Nanobody design against a bacterial DUF995 protein

The target is a bacterial DUF995 domain-containing protein, and the sequence used here may be just one domain of it.

Target sequence: MKIMTTALLCAFLTLVASSSAAEKEHWRSVKGTSLQKLFQDKEFADGVHFAYQFKAGGTFAGTEMSKRVSGSWRVQGNEFCWKWVRPPDPEECYAVQQDGAHVRLLINGSEAWYGTLQKLP

Starting nanobody (VHH) sequence: DVQLVESGGGLVHPGGSLRLSCAASGRSSSIVVTGWFRQAPGKDREFVAAIVGFDGFTYYADSVQGRFTISRDNDKNSVYLQMNSLKPEDTAVYYCAAMRRPSLLSDPEEYAYWGRGTQVTVSS

A model of the two together, with the target as the first chain:
């Protein structure tokens, strides 16, 4: 893992053109009905902490730090919303951005969730 | 989603100590970074310290290095900030914040979740 604090350009002997390869310029917003297609029948996972499987019918299930979780999801306008049932949690809605297989969910412009979306087997 | 609740603030004389706690609840098990920020009246929010979840990496602002220690108790889903050798300039509202993947630890815009804050006052 690169040390992010060393990504400052001014000390680069040759611009490694982009030690800032994690820049946001590749993120694109996903809105409206495209959100349904993006999430349905997909797994959202970060490879470390969680994996959630979304069904087209508006349910999801998965694991979070080895505990089984479940809930419902829906698209409301231009946002992805989910509501946890096990364990219970209030519904929360997010703006969504995508960069290839990577997806992030935003609250007020800040990244609340980050992971990859892949087709379910 | 994630709720963060700070506690342990209060009034202390210069040179004293306080221990702040940040308890996480809700969908908190996938939190990777917990950080402390502070805001004095009329100033911008300032980074204090952060801890990265599973490997325990810690990072401190220069102004608190050597005086403050951040630590984590995974069993209690809590993060602590031990503040020693407190100075009047440490007076501020202290906020706990969290993010689900490592990013720029000192950048408040990278933190999606925030507590409501706890007041620390260092005064004679």
């Amino acid at each position: 893992m690169k040390i992010m604090t060393t990504a400052l350009l001014c000390a680069f002997l040759t611009l490694v053109a982009s030690s800032s390869a994690a820049e946001k310029e590749h993120w694109r917003s996903v809105k409206g009905t495209s959100l349904q297609k993006l999430f349905q029948d997909k797994e959202f996972a970060d490879g470390v902490h969680f994996a959630y499987q979304f069904k087209a019918g508006g349910t999801f299930a998965g694991t979070e730090m080895s505990k089984r979780v479940s809930g419902s999801w829906r698209v409301q306008g231009n946002e992805f919303c989910w509501k946890w049932v096990r364990p219970p949690d209030p519904e929360e809605c997010y703006a969504v951005q995508q960069d290839g297989a990577h997806v992030r969910l935003l609250i007020n412009g800040s990244e609340a969730w980050y992971g990859t979306l892949q087709k379910l087997p | 989603d994630v709720q963060l609740v700070e506690s342990g603030g209060g009034l202390v004389h210069p040179g004293g100590s306080l221990r702040l706690s940040c308890a996480a609840s809700g969908r908190s098990s996938s939190i990777v970074v917990t950080g402390w920020f502070r805001q004095a009246p009329g100033k911008d929010r300032e980074f204090v310290a952060a801890i990265v979840g599973f490997d325990g990496f810690t990072y401190y602002a220069d102004s608190v290095q050597g005086r403050f220690t951040i630590s984590r108790d995974n069993d209690k889903n809590s993060v602590y900030l031990q503040m020693n050798s407190l100075k009047p300039e440490d007076t501020a509202v202290y906020y706990c914040a969290a993010m689900r993947r490592p990013s720029l630890l000192s950048d408040p815009e990278e933190y999606a979740y925030w507590g409501r804050g706890t007041q620390v006052t260092v005064s004679s």

The site lies largely on target strands, which carry the aromatics Phe50, Trp84, Tyr94, Trp113 and Tyr114, the acids Glu64, Glu92 and Glu111, and Arg104, Ile107, Ser110 and Ala112. Loops add Glu25, Trp27, His49, Met65, Pro87 and Asp89. The nanobody starts out contacting the target through its three CDR loops and its N-terminal Asp1, which hydrogen bonds to target Tyr94 and Trp113.

All structures and binding effects here come from computation and have not been measured in a laboratory. Numbering is sequential along each chain and follows no antibody scheme. Every mutation is in the binder, and each step is built on and compared with the running best, initially the starting design.

Step 1. S28T, in CDR1, ranks lower. Binder Ser28 has no lasting contact with the target, yet with threonine the complex cannot be modelled with confidence. The added branch might disturb the loop, but the contacts offer no explanation. Ser28 stays.

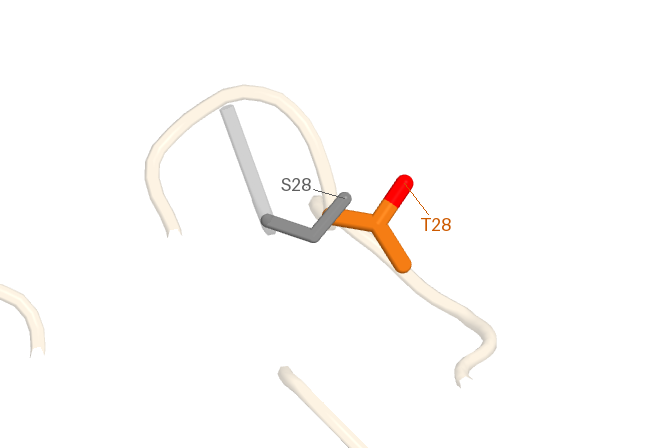
Close-up of S28T with no target residue near enough to draw; throughout the close-ups, the old side chain is gray, the new one orange and target residues blue. Throughout, dashed lines are the polar contacts of just the one model drawn; the description keeps to bonds found in a majority of the models.

Step 2. R27N, also in CDR1, is predicted to diminish binding. Binder Arg27 forms a salt bridge with target Glu64 and rests against target Trp84 and Pro87. Arginine suits such a spot because its long side chain can lie along rings while presenting a positive charge to an acid. Short, neutral asparagine probably does neither job, and the variant has no reliable placement. Arg27 is kept.

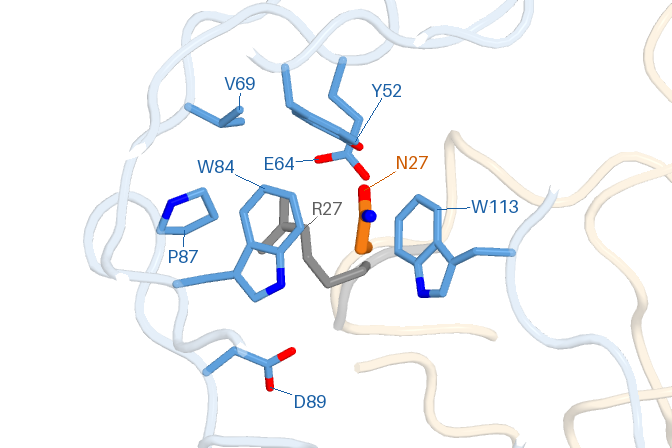
R27N overlaid on the earlier design's pose, with target residues including Glu64, Trp84 and Pro87.

Step 3. With F54N in CDR2 and Y113M in CDR3, the modelled interface deteriorates. Binder Phe54 lies against target His49 and Met65, while binder Tyr113 contacts target Ala112 and hydrogen bonds to its backbone. The variant gives up both aromatic rings, and its position on the target becomes uncertain. Either loss could be responsible, and neither mutation is retained.

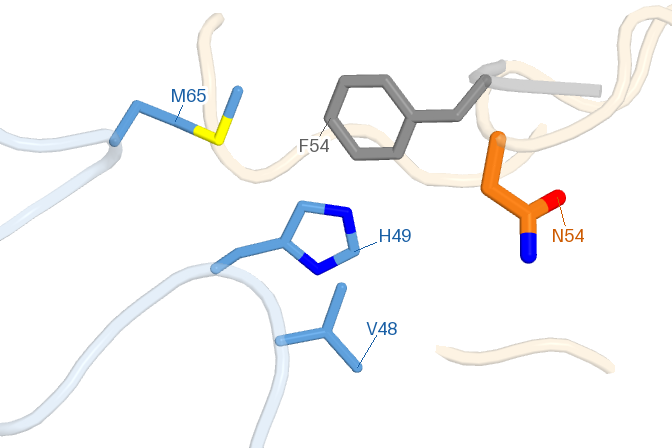
F54N superimposed on the earlier design's pose, beside target Val48, His49 and Met65.

Step 4. L104G, in CDR3, is predicted to boost binding greatly. Neither the leucine nor the glycine holds a steady contact with the target. The gain that does appear is in CDR1, where binder Ser29 now hydrogen bonds to target Glu64. Glycine removes bulk and allows more backbone conformations, so it may let the nanobody settle more comfortably, although the local contacts do not show how. This variant becomes the running best.

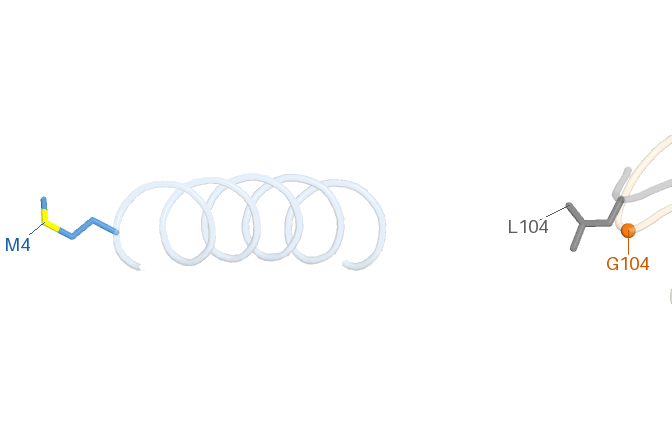
L104G, shown with target Met4.

Step 5. The CDR3 pair R100Q and E109S ranks far lower. Binder Arg100 lies against target Trp113 and hydrogen bonds to the backbone of target Ala112, and the backbone of binder Glu109 hydrogen bonds to target Ser110. No dependable binding mode remains after the change. Glutamine offers less reach and no charge beside the tryptophan, while serine could in principle keep a backbone bond, but the step does not separate their effects. Both are dropped.

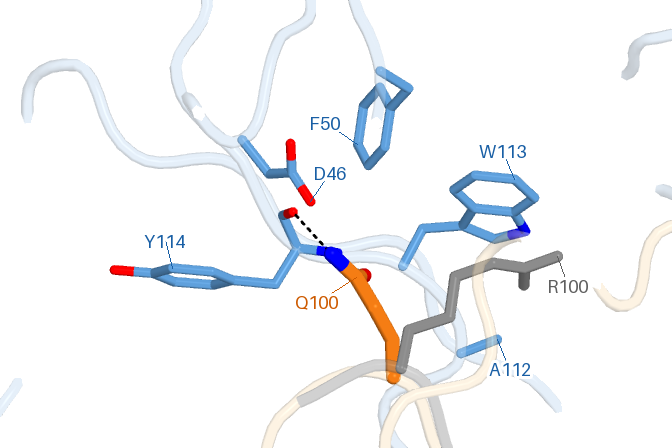
R100Q, with nearby target residues including Ala112, Trp113 and Tyr114.

Step 6. E110Y, in CDR3, is computed to be strongly unfavorable. Binder Glu110 only grazes target Glu111, so replacing it might look like a harmless way to remove an acid near another acid. With tyrosine, however, the nanobody has no well-defined position on the target. So faint a contact does not account for this, and Glu110 remains.

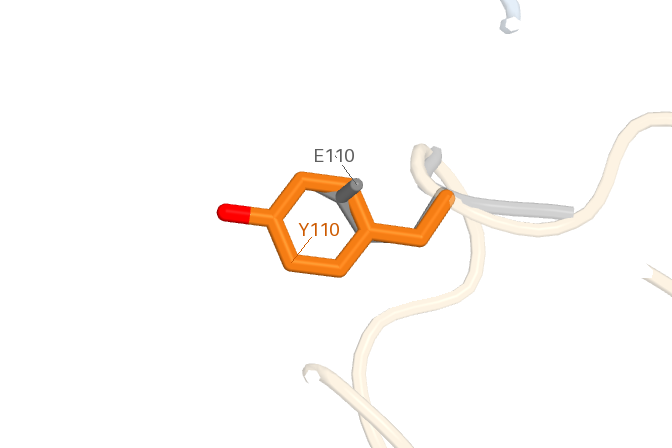
E110Y overlaid on the earlier design's pose, with no target residue close enough to appear.

Step 7. The modelled interface deteriorates sharply with S29P in CDR1. Binder Ser29 supplies the hydrogen bond to target Glu64 that appeared in step 4. Proline has no hydroxyl or backbone NH to donate, and it constrains the loop. Either property could explain why the predicted complex becomes unreliable. The running best keeps its serine.

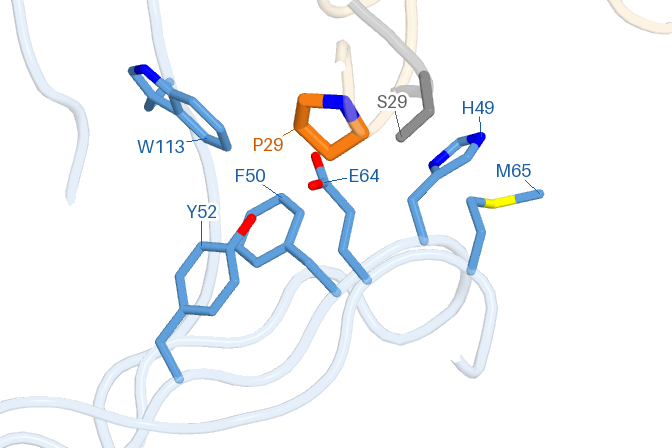
S29P placed on the earlier design's pose, among target residues including His49, Glu64 and Met65.

Step 8. R101N, in CDR3, is predicted to diminish binding severely. In the running best, binder Arg101 makes salt bridges with target Glu25 and Glu111 and leans on target Tyr114. Asparagine would ease the like-charge encounter with nearby target Arg104, but it cannot form salt bridges, and the variant cannot be positioned with confidence. The attraction to the acids apparently outweighs that repulsion, and Arg101 is retained.

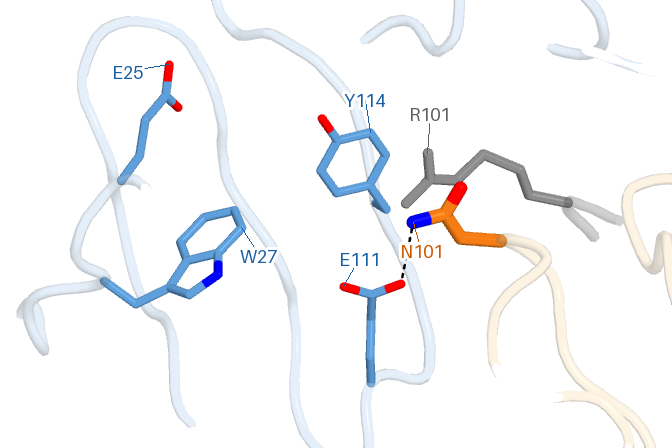
R101N, with target Glu25, Trp27, Glu111 and Tyr114.

Step 9. Combining S29R in CDR1 with Y111W in CDR3 is computed to be highly unfavorable. Binder Ser29 hydrogen bonds to target Glu64, whereas binder Tyr111 just brushes target Ser110. An arginine could in principle pair with Glu64, but binder Arg27 already does, so a second might bring crowding and repulsion. The larger tryptophan could equally be at fault. No trustworthy arrangement emerges, and the pair is set aside.

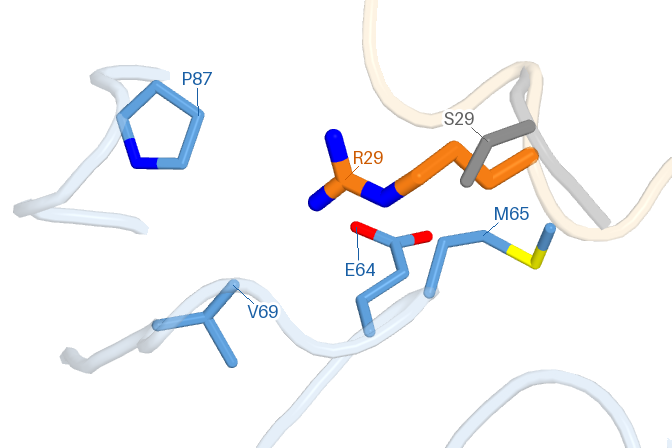
S29R overlaid on the earlier design's pose, near target Glu64, Met65, Val69 and Pro87.

Step 10. R101Q with Y111T, both in CDR3, ranks much lower. Binder Arg101 gives up the charge that pairs with target Glu25 and Glu111, and binder Tyr111, only marginally in contact with target Ser110, loses its ring. The binding mode is left unresolved. Step 8 makes the lost arginine a plausible cause, though threonine may contribute. The running best is unchanged.

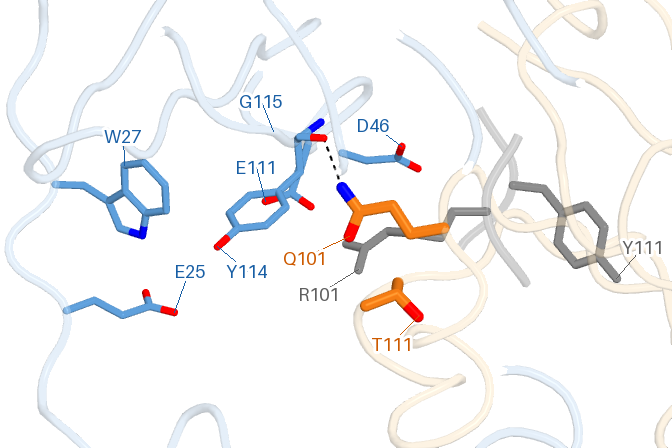
R101Q and Y111T, with target residues including Glu25, Trp27, Glu111 and Tyr114.

Step 11. With R100F and R101Y in CDR3, the modelled interface deteriorates badly. The two binder arginines lie against target Trp113 and Tyr114 respectively, so aromatic replacements might seem able to preserve the packing. Rings cannot reproduce the salt bridges of Arg101, however, and phenylalanine has no side-chain hydrogen-bond donor. The complex is no longer convincingly modelled, suggesting that packing alone is insufficient at one or both positions. The arginines stay.

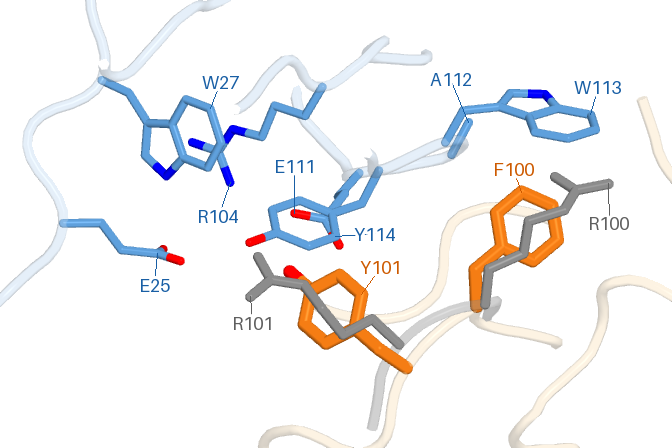
R100F and R101Y superimposed on the earlier design's pose, with target residues including Glu25, Glu111, Trp113 and Tyr114.

Step 12. G53S in CDR2 together with M99K in CDR3 is predicted to boost binding. Neither binder position engages the target steadily before or after, so the contacts leave the gain unexplained. Serine may restrain its loop, and lysine adds positive charge to a binder facing several acids, but neither mutation can be credited alone. Both are carried forward in the new running best.

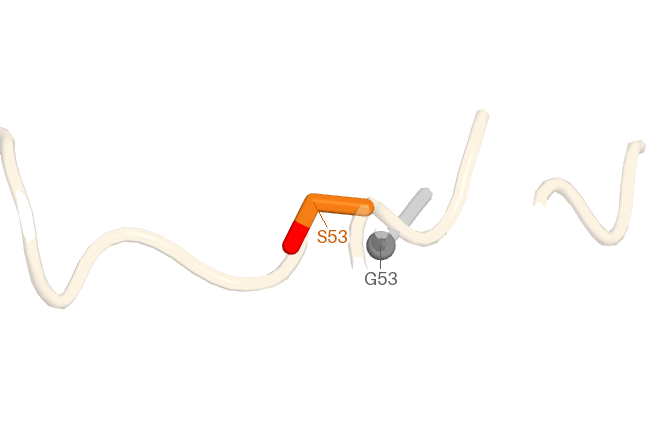
G53S, with no target residue within drawing distance.

Step 13. E110Y, now on the background containing Ser53 and Lys99, ranks far lower. Binder Glu110 skims target Glu111, and the tyrosine makes only glancing contact with target Glu25 and Glu111. Meanwhile the nanobody shifts: its Asp1 loses the hydrogen bonds to target Tyr94 and Trp113, and its Arg27 comes away from target Pro87. Together with step 6, this suggests that tyrosine here unsettles the wider interface while adding little locally. Glu110 is kept.

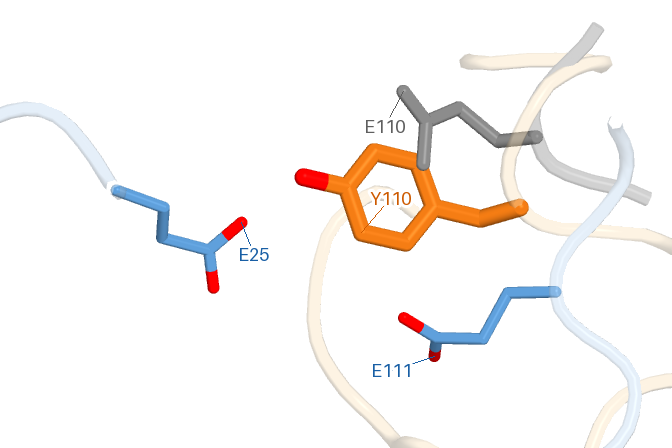
E110Y, beside target Glu25 and Glu111.

Step 14. Y113Q, in CDR3, is computed to be very unfavorable. In the running best, binder Tyr113 sits against target Ile107 and Ala112, which glutamine hardly reaches. Binder Asp1 also loses its hydrogen bond to target Tyr94. A broad ring probably covers this nonpolar patch better than a flexible side chain, a reading that also fits the methionine in step 3. The tyrosine remains.

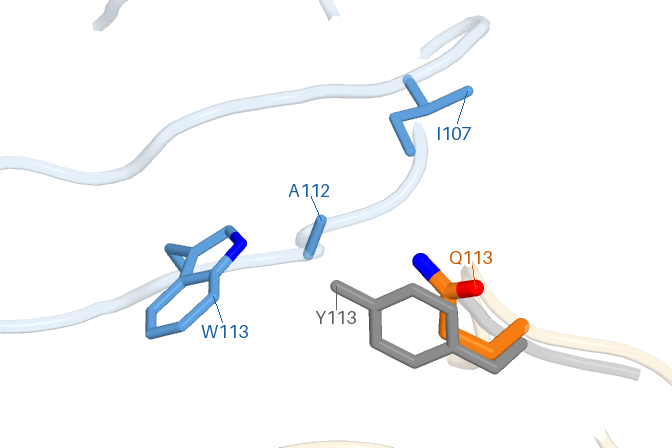
Y113Q, with target Ile107, Ala112 and Trp113.

Step 15. S29E, in CDR1, is predicted to diminish binding markedly. It replaces the binder hydroxyl that can donate a hydrogen bond to target Glu64 with a longer side chain carrying the same charge as that acid. The nanobody's placement becomes doubtful. Repulsion is a likely factor, and the proline, arginine and glutamate variants are all consistent with a preference for a small donor here. Ser29 stays.

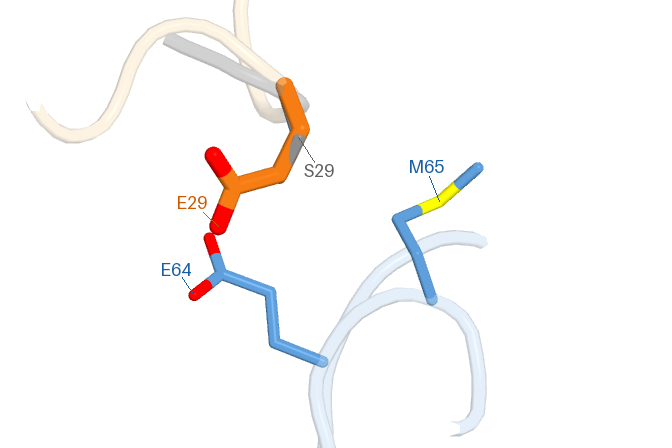
S29E overlaid on the earlier design's pose, next to target Glu64 and Met65.

Step 16. When R27N is applied to the current running best, the modelled interface deteriorates steeply. Binder Arg27 now lies against target Asp89 as well as Trp84 and Pro87, and still forms its salt bridge with target Glu64. As in step 2, asparagine yields no reliable complex. The accumulated mutations do not appear to make up for the arginine's length and charge, so it is retained.

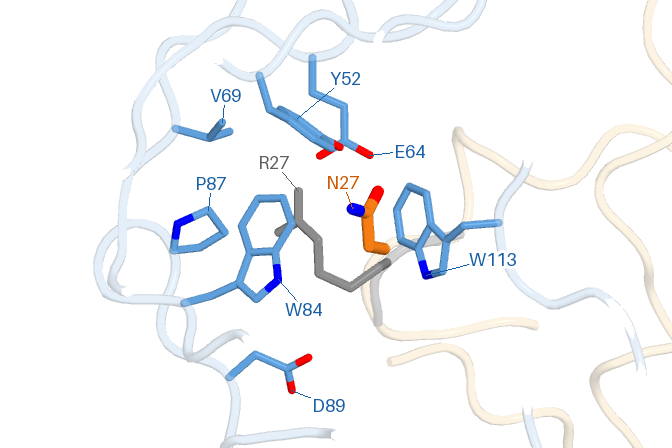
R27N placed on the earlier design's pose, with target residues including Glu64, Trp84, Pro87 and Asp89.

Step 17. R27S in CDR1 with E109H in CDR3 ranks much lower. Serine is even shorter than asparagine and cannot replace the salt bridge from binder Arg27 to target Glu64. Histidine replaces binder Glu109, whose backbone bonds to target Ser110. The resulting orientation is uncertain. Losing Arg27 could be enough, given steps 2 and 16, so little can be concluded about histidine. Neither mutation is adopted.

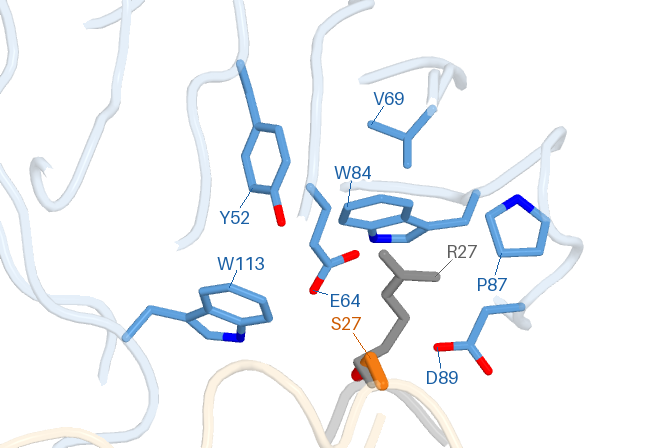
R27S superimposed on the earlier design's pose, among target residues including Glu64, Trp84, Pro87 and Asp89.

Step 18. S30F in CDR1 with R101Q in CDR3 is computed to be strongly unfavorable. Binder Ser30 fits against target His49, where phenylalanine may be too bulky. Glutamine again removes the charge that binder Arg101 offers to target Glu25 and Glu111, so the phenylalanine cannot be judged separately. No credible binding mode is found, and the running best stands.

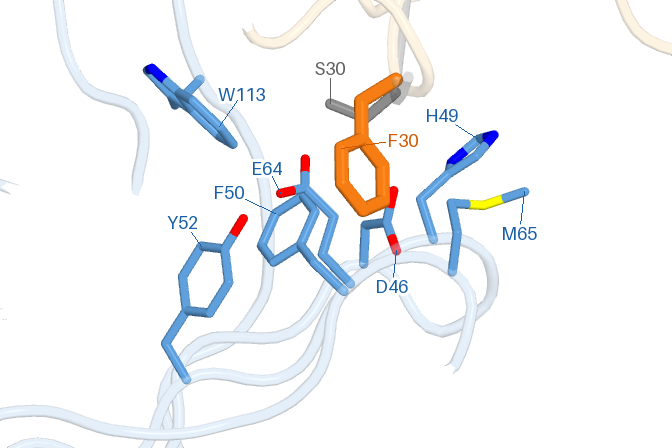
S30F overlaid on the earlier design's pose, with target residues including His49, Phe50, Glu64 and Met65.

The best design overall is that of step 12, carrying G53S, M99K and L104G. It ranks far higher than the starting nanobody, and its interface is predicted with confidence.

Final sequence: DVQLVESGGGLVHPGGSLRLSCAASGRSSSIVVTGWFRQAPGKDREFVAAIVSFDGFTYYADSVQGRFTISRDNDKNSVYLQMNSLKPEDTAVYYCAAKRRPSGLSDPEEYAYWGRGTQVTVSS

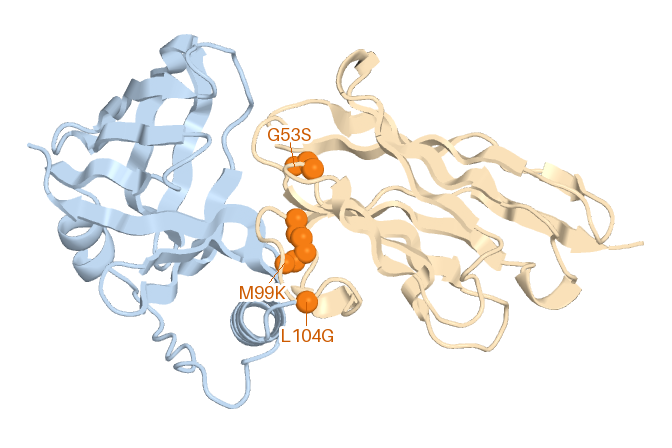
The whole final complex, with the target pale blue, the binder pale orange and the side chains that differ from the start as orange spheres.

For this target, the predictions favor long, positively charged side chains where acids sit beside aromatic rings. Binder Arg27 serves target Glu64, Trp84 and Pro87, and binder Arg101 serves target Glu25, Glu111 and Tyr114. They also favor a small hydrogen-bond donor at binder position 29, facing target Glu64, and the aromatic Tyr113 over target Ile107 and Ala112.

Other binder residues complete the modelled interface. Arg100 lies on target Trp113 and bonds to the backbone of target Ala112, Ser30 meets target His49, and the Glu109 backbone bonds to target Ser110, though none of these is mutated alone. Binder Asp1, bonded to target Tyr94 and Trp113, and binder Ala112, against target Ser110 and Ala112, are untested.

The predictions argue against neutral replacements for binder Arg27 or Arg101, proline or glutamate at position 29, and glutamine at 113. Little contact does not make a position free to change, as threonine at 28 and tyrosine at 110 show. Even so, the computed gains come from positions with no steady target contact, so the favored binder keeps its contacting side chains and supports them with Gly104 and the pair Ser53 and Lys99.